Researcher: The target is the minor tail protein of an unclassified Fromanvirus, possibly just one domain of it: MSAFGNYEVVHDTFDYPSHQTDLEIPAPTGKVVLGCHVQHSGFAYRVKSDGSAMIVRNDSQPYSNVTYWMTVAEMGCTS

The starting minibinder is: GKILGSEEPFSASTTFNVWAFNGGFALGVIIGDSEEDLEIIVELNLTKEEAIEKIRERFPEDVSKYVEDAVDEADEKAKEKGPFVINVFINN

Here is the predicted structure of the unmutated complex.
């Protein structure tokens, strides 16, 4: 019995208008985050423990148009 | 290097995600500095032993020991809370 269906890789951009705050980027509807990345070395990031989103943070400054990546999958089915 | 299964975001040279669910595991890793250099590793529907083996194959022993501990932690949390993911941050 498989718990996860096929995964896909998604990417997009986000604006980080402040600093020293956690910003949540949700997974696409109906999916969970298997892994994540921010293409900017100044950002810290993690996946929420329930897989519903990634969380990003920059302690230094705001940024706009920052690229993130996620691997995502549906849980409890095969596609 | 130090590994943190943390609620807080962390900047690291390698970020590894261990999913545990009802007797199974999944691993997610995205490694890279740029769009053209990303390495994406996803392994789904693994047994605990398969997850540990995949970790040992990819990472040196001093790193894989910490990730194996995360597998055990994720397993324990999943029994309690349902599907659960641990973030493993590796900074060398």
């Amino acid at each position: 019995m498989s718990a996860f269906g096929n995964y896909e890789v998604v990417h997009d951009t986000f604006d980080y208008p402040s600093h020293q705050t956690d910003l949540e980027i949700p997974a696409p509807t109906g999916k969970v985050v298997l892994g994540c990345h921010v293409q900017h070395s100044g950002f810290a990031y993690r996946v929420k423990s329930d897989g519903s989103a990634m969380i990003v943070r920059n302690d230094s400054q705001p940024y706009s148009n920052v690229t993130y990546w996620m691997t995502v999958a549906e849980m409890g089915c095969t596609s | 290097g130090k590994i943190l299964g943390s609620e807080e975001p962390f900047s690291a040279s390698t970020t590894f995600n261990v999913w545990a669910f009802n007797g199974g595991f999944a691993l997610g890793v995205i490694i890279g500095d740029s769009e053209e250099d990303l390495e994406i590793i996803v392994e789904l529907n693994l047994t605990k032993e398969e997850a540990i083996e995949k970790i040992r194959e990819r990472f040196p022993e001093d790193v894989s020991k910490y990730v194996e501990d995360a597998v055990d932690e994720a397993d324990e949390k999943a029994k309690e809370k349902g599907p659960f993911v641990i973030n493993v941050f590796i900074n060398n």

Modeller: All structures and outcomes here are computed predictions, untested by experiment.

Researcher: Does threonine in place of the binder's Ile30 hurt binding?

Modeller: No, it is predicted to help, and we keep it. On the third strand, isoleucine lay against the target's Gly35 to His37 and Trp69 to Thr71; threonine touches only His37. Elsewhere, binder Ser6 gains a backbone hydrogen bond to target Arg46. Perhaps the smaller side chain lets the binder settle better.

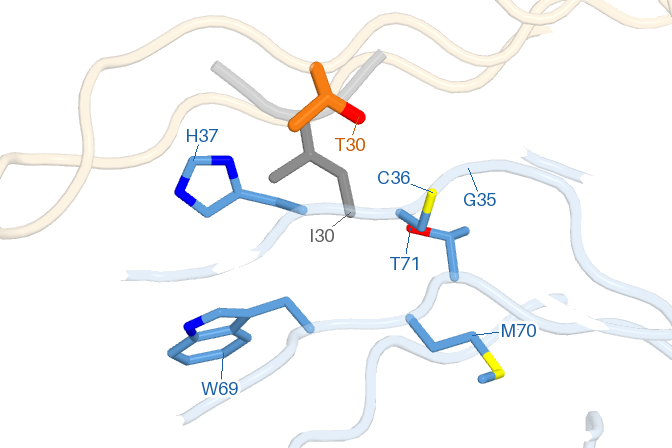
Threonine (orange) in place of Ile30 (gray), with target residues in blue, including His37, Trp69 and Thr71. Throughout, dashed lines are the polar contacts of just the one model drawn; the text counts only contacts that most of the models share.

Researcher: Does leucine in place of Gly32 make the binder stick better?

Modeller: Yes, modelled binding improves, so this carries forward too. On the same strand, glycine only grazed the target's His37. Leucine rests against it, probably supplying useful nonpolar surface, although binder Thr30 loses its own contact there.

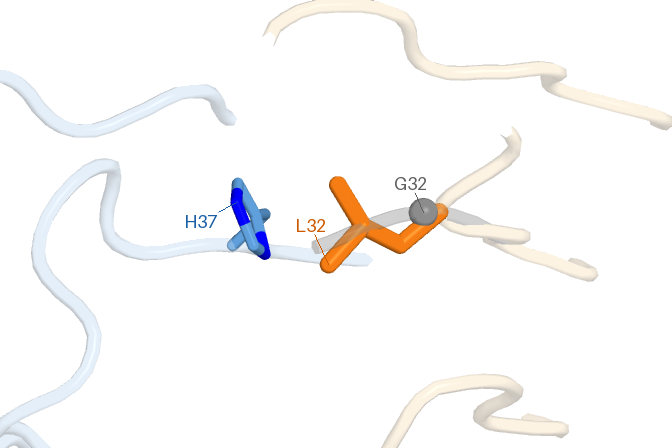
Leucine in place of Gly32, beside target His37.

Researcher: With phenylalanine in place of Val85, does the binder attach better?

Modeller: No, it is predicted to attach less well, so valine stays. This fifth-strand valine touches the target's Val47 and Ser49 and forms a backbone hydrogen bond with Ser49. Phenylalanine also reaches Asp50 and Gly51 but loses that bond, which may outweigh the added contact.

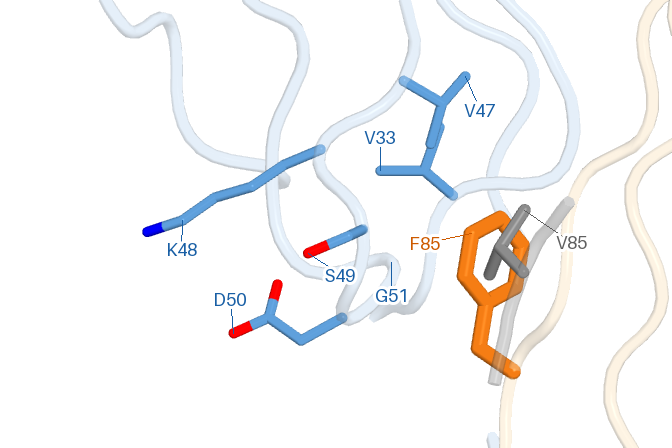
Phenylalanine in place of Val85, near target Val47, Ser49, Asp50 and Gly51.

Researcher: Would threonine in place of Gly28 make a stronger or weaker candidate?

Modeller: Neither; it looks equivalent in the prediction and is not kept. The third-strand glycine hardly reached target Leu34. Threonine hydrogen-bonds to that residue's backbone and touches both Leu34 and Thr71, yet these contacts bring no evident gain.

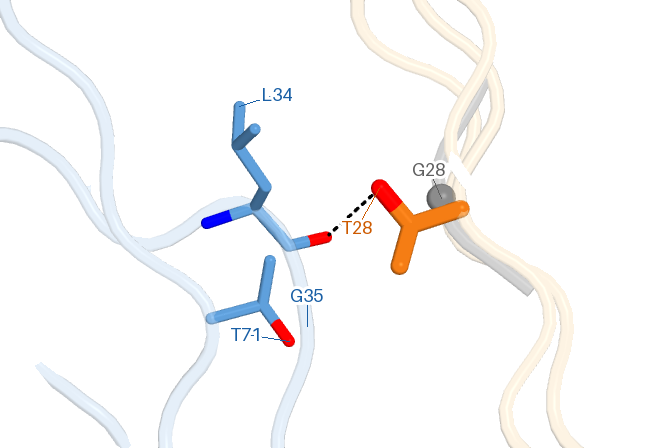
Threonine in place of Gly28, near target Leu34, Gly35 and Thr71.

Researcher: Would tryptophan in place of Glu7, with asparagine in place of Trp19, help or hurt?

Modeller: Hurt, by the prediction, so both are dropped. Loop position 7 goes from brushing target Arg46 to covering Ala44 to Arg46 and Ile55 to Arg57. But on the second strand, Trp19 covered a largely hydrophobic target patch and hydrogen-bonded to Val33's backbone, whereas asparagine retains only Phe4 and Leu34. That loss is a plausible cause, though the mutations aren't separated.

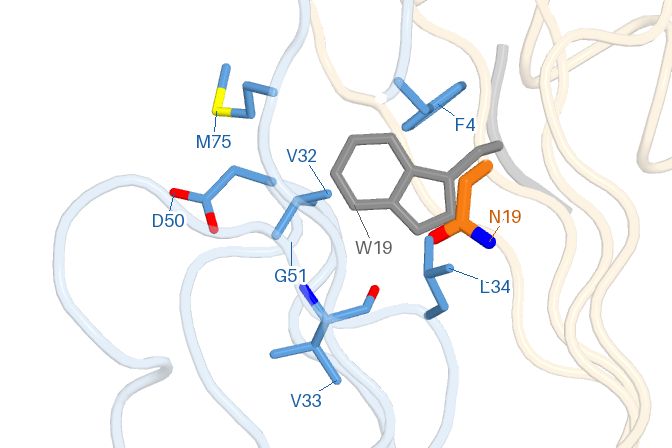
Asparagine in place of Trp19, near target Phe4, Val32, Val33, Leu34 and Met75.

Researcher: Does aspartate in place of Glu43 hurt binding?

Modeller: No, predicted binding is essentially unchanged, and glutamate stays. Neither acidic residue makes lasting target contact from this fourth-strand position.

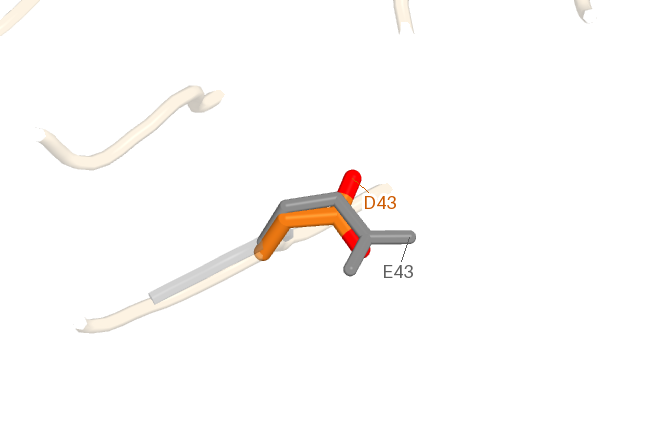
Aspartate in place of Glu43, with no target residue close enough to draw.

Researcher: Does glutamate in place of Phe10 make it stick better?

Modeller: No, modelled binding is far worse, so it is set aside. This loop phenylalanine shared a backbone hydrogen bond with target Tyr45, and the variant cannot be placed reliably on the target. Glutamate could make the same bond, so the contacts don't explain the result.

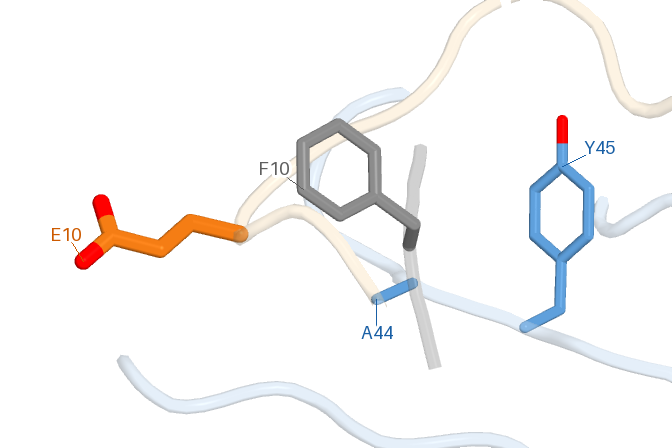
Glutamate in place of Phe10, overlaid on the earlier pose near target Ala44 and Tyr45.

Researcher: Does it attach better with glutamate in place of Phe10, leucine in place of Gly24, lysine in place of Ala26 and threonine in place of Gly28 together?

Modeller: Yes, it is predicted to attach better, and all four join the best design so far. The pose shifts. Glu10 only skims the target's Ser41, Phe43 and Ala44, and position 24 stays clear of the target. On the third strand, position 26 trades target Phe4 for Leu34, perhaps using lysine's hydrocarbon stem, while Thr28 again bonds to Leu34's backbone. No single mutation can take the credit, but Glu10's effect evidently depends on its context.

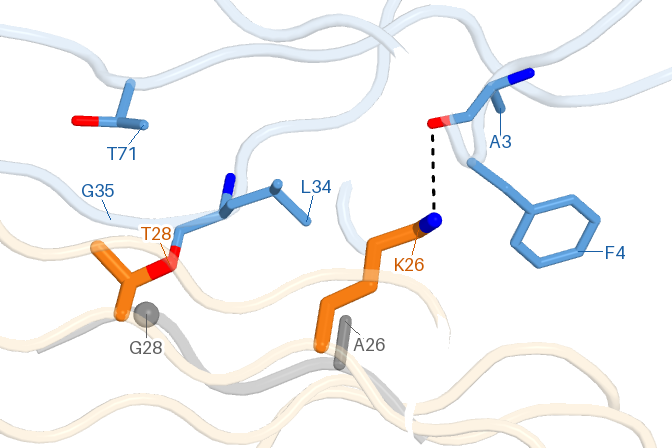
Threonine in place of Gly28 and lysine in place of Ala26, near target Phe4, Leu34 and Thr71.

Researcher: Is it a stronger or weaker candidate with phenylalanine in place of Leu32, glutamine in place of Glu35, phenylalanine in place of Leu44 and leucine in place of Val85?

Modeller: Much weaker, the prediction suggests, and none is kept. Beforehand, Leu32 and the loop's Glu35 lightly touched target His37 and Gln39 respectively, loop residue Leu44 met target Gly5, and Val85 bonded to target Ser49. Three side chains grow, so crowding is possible, but no trustworthy complex emerges to show it.

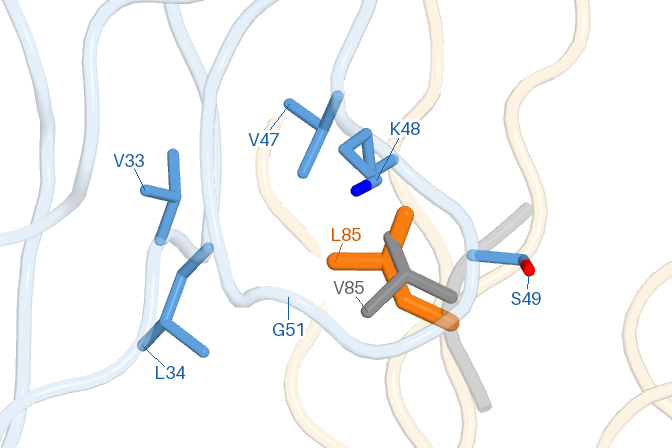
Leucine in place of Val85, near target Val47 and Ser49.

Researcher: Would serine in place of Ala12, with alanine in place of Leu38, help or hurt?

Modeller: Hurt badly, in the prediction, leaving the binder's placement uncertain; both are discarded. Loop residue Ala12 had no persistent contact, whereas fourth-strand Leu38 leaned on the target's His37 and Trp69. Alanine may be too short to cover those rings, though serine could contribute.

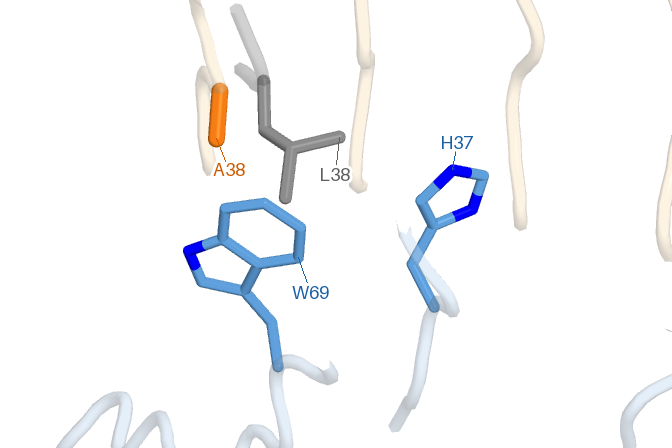
Alanine in place of Leu38, near target His37 and Trp69.

Researcher: Does histidine in place of both Ile40 and Val85 hurt binding?

Modeller: Yes, predicted binding suffers greatly, with no dependable pose, so neither stays. Fourth-strand Ile40 sat against target Val9, and Val85 against target Val47. Polar rings probably suit these nonpolar contacts poorly, but either mutation could be responsible.

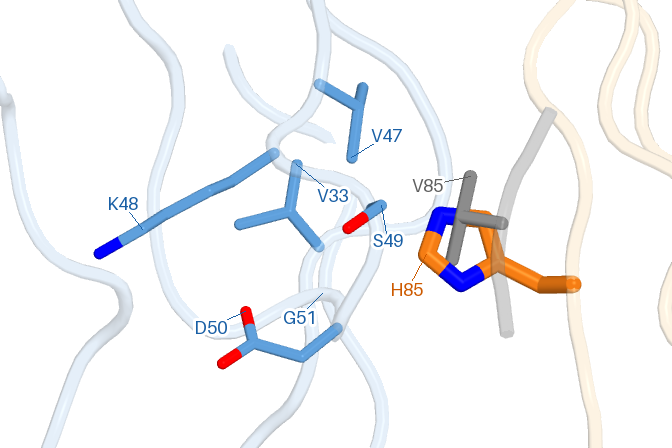
Histidine in place of Val85, near target Val47 and Ser49.

Researcher: Does threonine in place of Val85 make it stick better?

Modeller: No, modelled binding worsens, and valine remains. Threonine preserves the contacts with target Val47 and Ser49, including the backbone bond. It swaps a methyl for a hydroxyl at similar size, so I infer that this site wants nonpolar character as well as a compact shape.

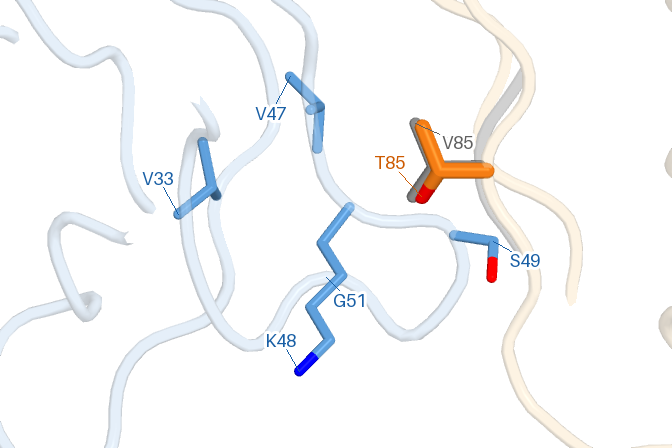
Threonine in place of Val85, near target Val47 and Ser49.

Researcher: Does it attach better with isoleucine in place of Glu10, arginine in place of Ala12, glutamine in place of Glu36 and valine in place of Asn45?

Modeller: No, it is predicted to attach far less well, with no credible placement, and the set is dropped. All four sit in binder loops. Glu10 skimmed target Ser41, Phe43 and Ala44, Glu36 grazed target Gln39, and the others had no stable contact. Such light contacts don't explain the decline.

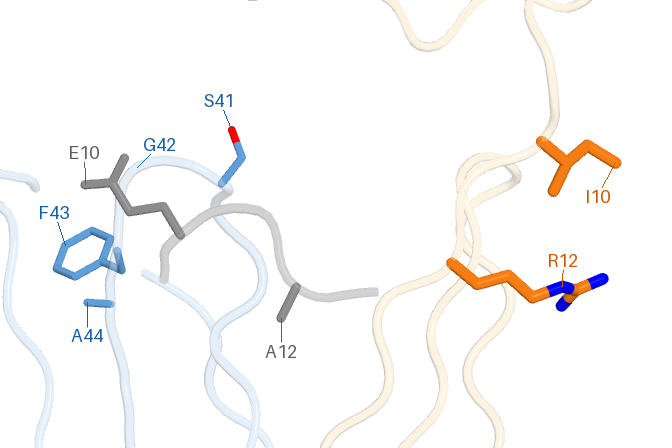
Isoleucine in place of Glu10 and arginine in place of Ala12, overlaid on the earlier pose near target Ser41 to Ala44.

Researcher: Would aspartate in place of Ser13, with phenylalanine in place of Leu38, make a stronger or weaker candidate?

Modeller: Stronger, the prediction suggests, and both carry forward. Second-strand position 13 remains out of contact. Phenylalanine meets the target's His37 and Trp69 as leucine did, and an aromatic ring may fit them better, though this round doesn't isolate it. Binder Pro9 also gains contact with target Arg46 and Arg57, while binder Glu8 comes near the like-charged target Asp22.

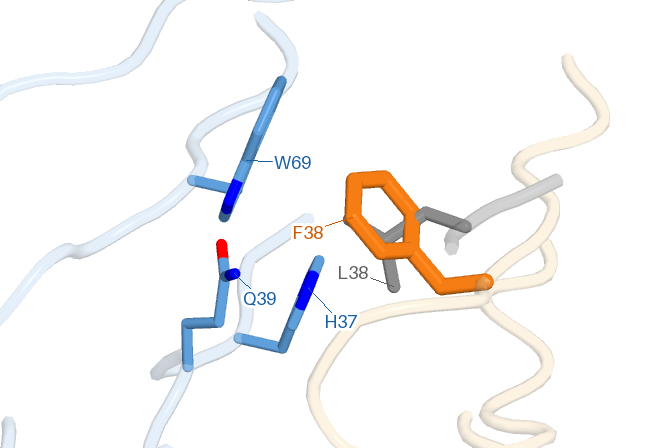
Phenylalanine in place of Leu38, near target His37, Gln39 and Trp69.

Researcher: Would glutamine in place of Phe84 help or hurt?

Modeller: Neither, really, in the prediction, so phenylalanine stays. On the fifth strand it rested against target Ser49. Glutamine scarcely reaches that serine, and binder Val85 stops nestling against it, suggesting that this packing matters little.

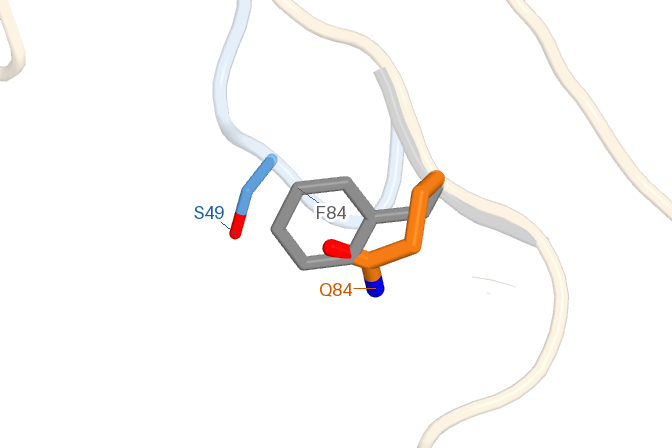
Glutamine in place of Phe84, beside target Ser49.

Researcher: Does asparagine in place of Glu36, with histidine in place of Leu44, hurt binding?

Modeller: Yes, predicted binding falls sharply, and neither is kept. The pose shifts: Leu44 lay along the target's Gly5 to Tyr7, but histidine only brushes Tyr45, while position 36 moves from grazing target Gln39 to grazing Met75. Binder Thr28 also loses its bond to target Leu34. Losing leucine's nonpolar contact may be the trigger, but the pair isn't separated.

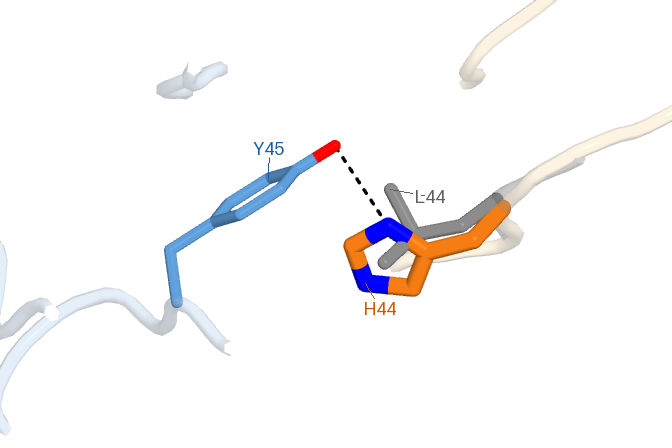
Histidine in place of Leu44 near target Tyr45, with the old binder laid onto the new pose.

Researcher: Which design comes out best overall?

Modeller: The one from the round that introduced Asp13 and Phe38, which also carries Glu10, Leu24, Lys26, Thr28, Thr30 and Leu32. Its modelled interface is confident, and it is predicted to bind far better than the start: GKILGSEEPESADTTFNVWAFNGLFKLTVTILDSEEDFEIIVELNLTKEEAIEKIRERFPEDVSKYVEDAVDEADEKAKEKGPFVINVFINN

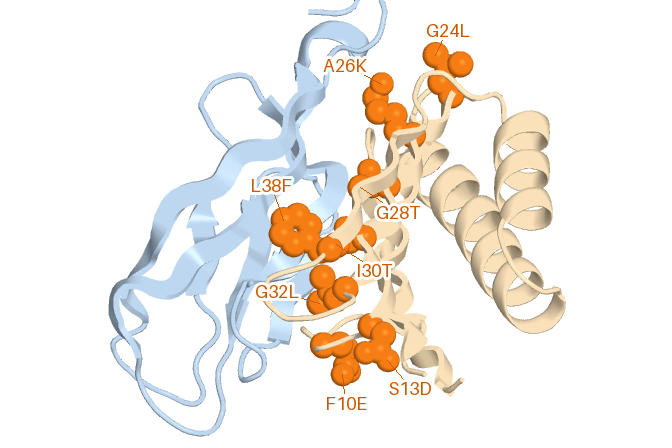
The final complex, with the target pale blue, the binder pale orange and side chains that differ from the start as orange spheres.

Researcher: What does this target want from a binder?

Modeller: The predictions favor hydrogen bonds along the target's backbone, flanked by well-fitted nonpolar side chains. Binder Glu10 and Ala12 bond to target Tyr45, Thr28 to Leu34, Glu35 to Ser41, Val85 to Ser49 and Asn87 to Val47, while binder Pro9 and Phe89 lie against target Arg46.

Single mutations support a compact, nonpolar valine at binder position 85, and threonine at 30 and leucine at 32 facing target His37. Evidence from combined mutations is less certain, but favors a large hydrophobic residue at 38 against target His37 and Trp69, tryptophan at 19 on Leu34, isoleucine at 40 on Val9 and leucine at 44 beside Tyr7. Binder positions 43 and 84 each tolerate the one change tried.

The predictions argue against bulk or polarity at 85 and, more tentatively, against small or polar replacements for those hydrophobic residues. Avoid judging a mutation by added contacts alone, or assuming it behaves the same in every combination.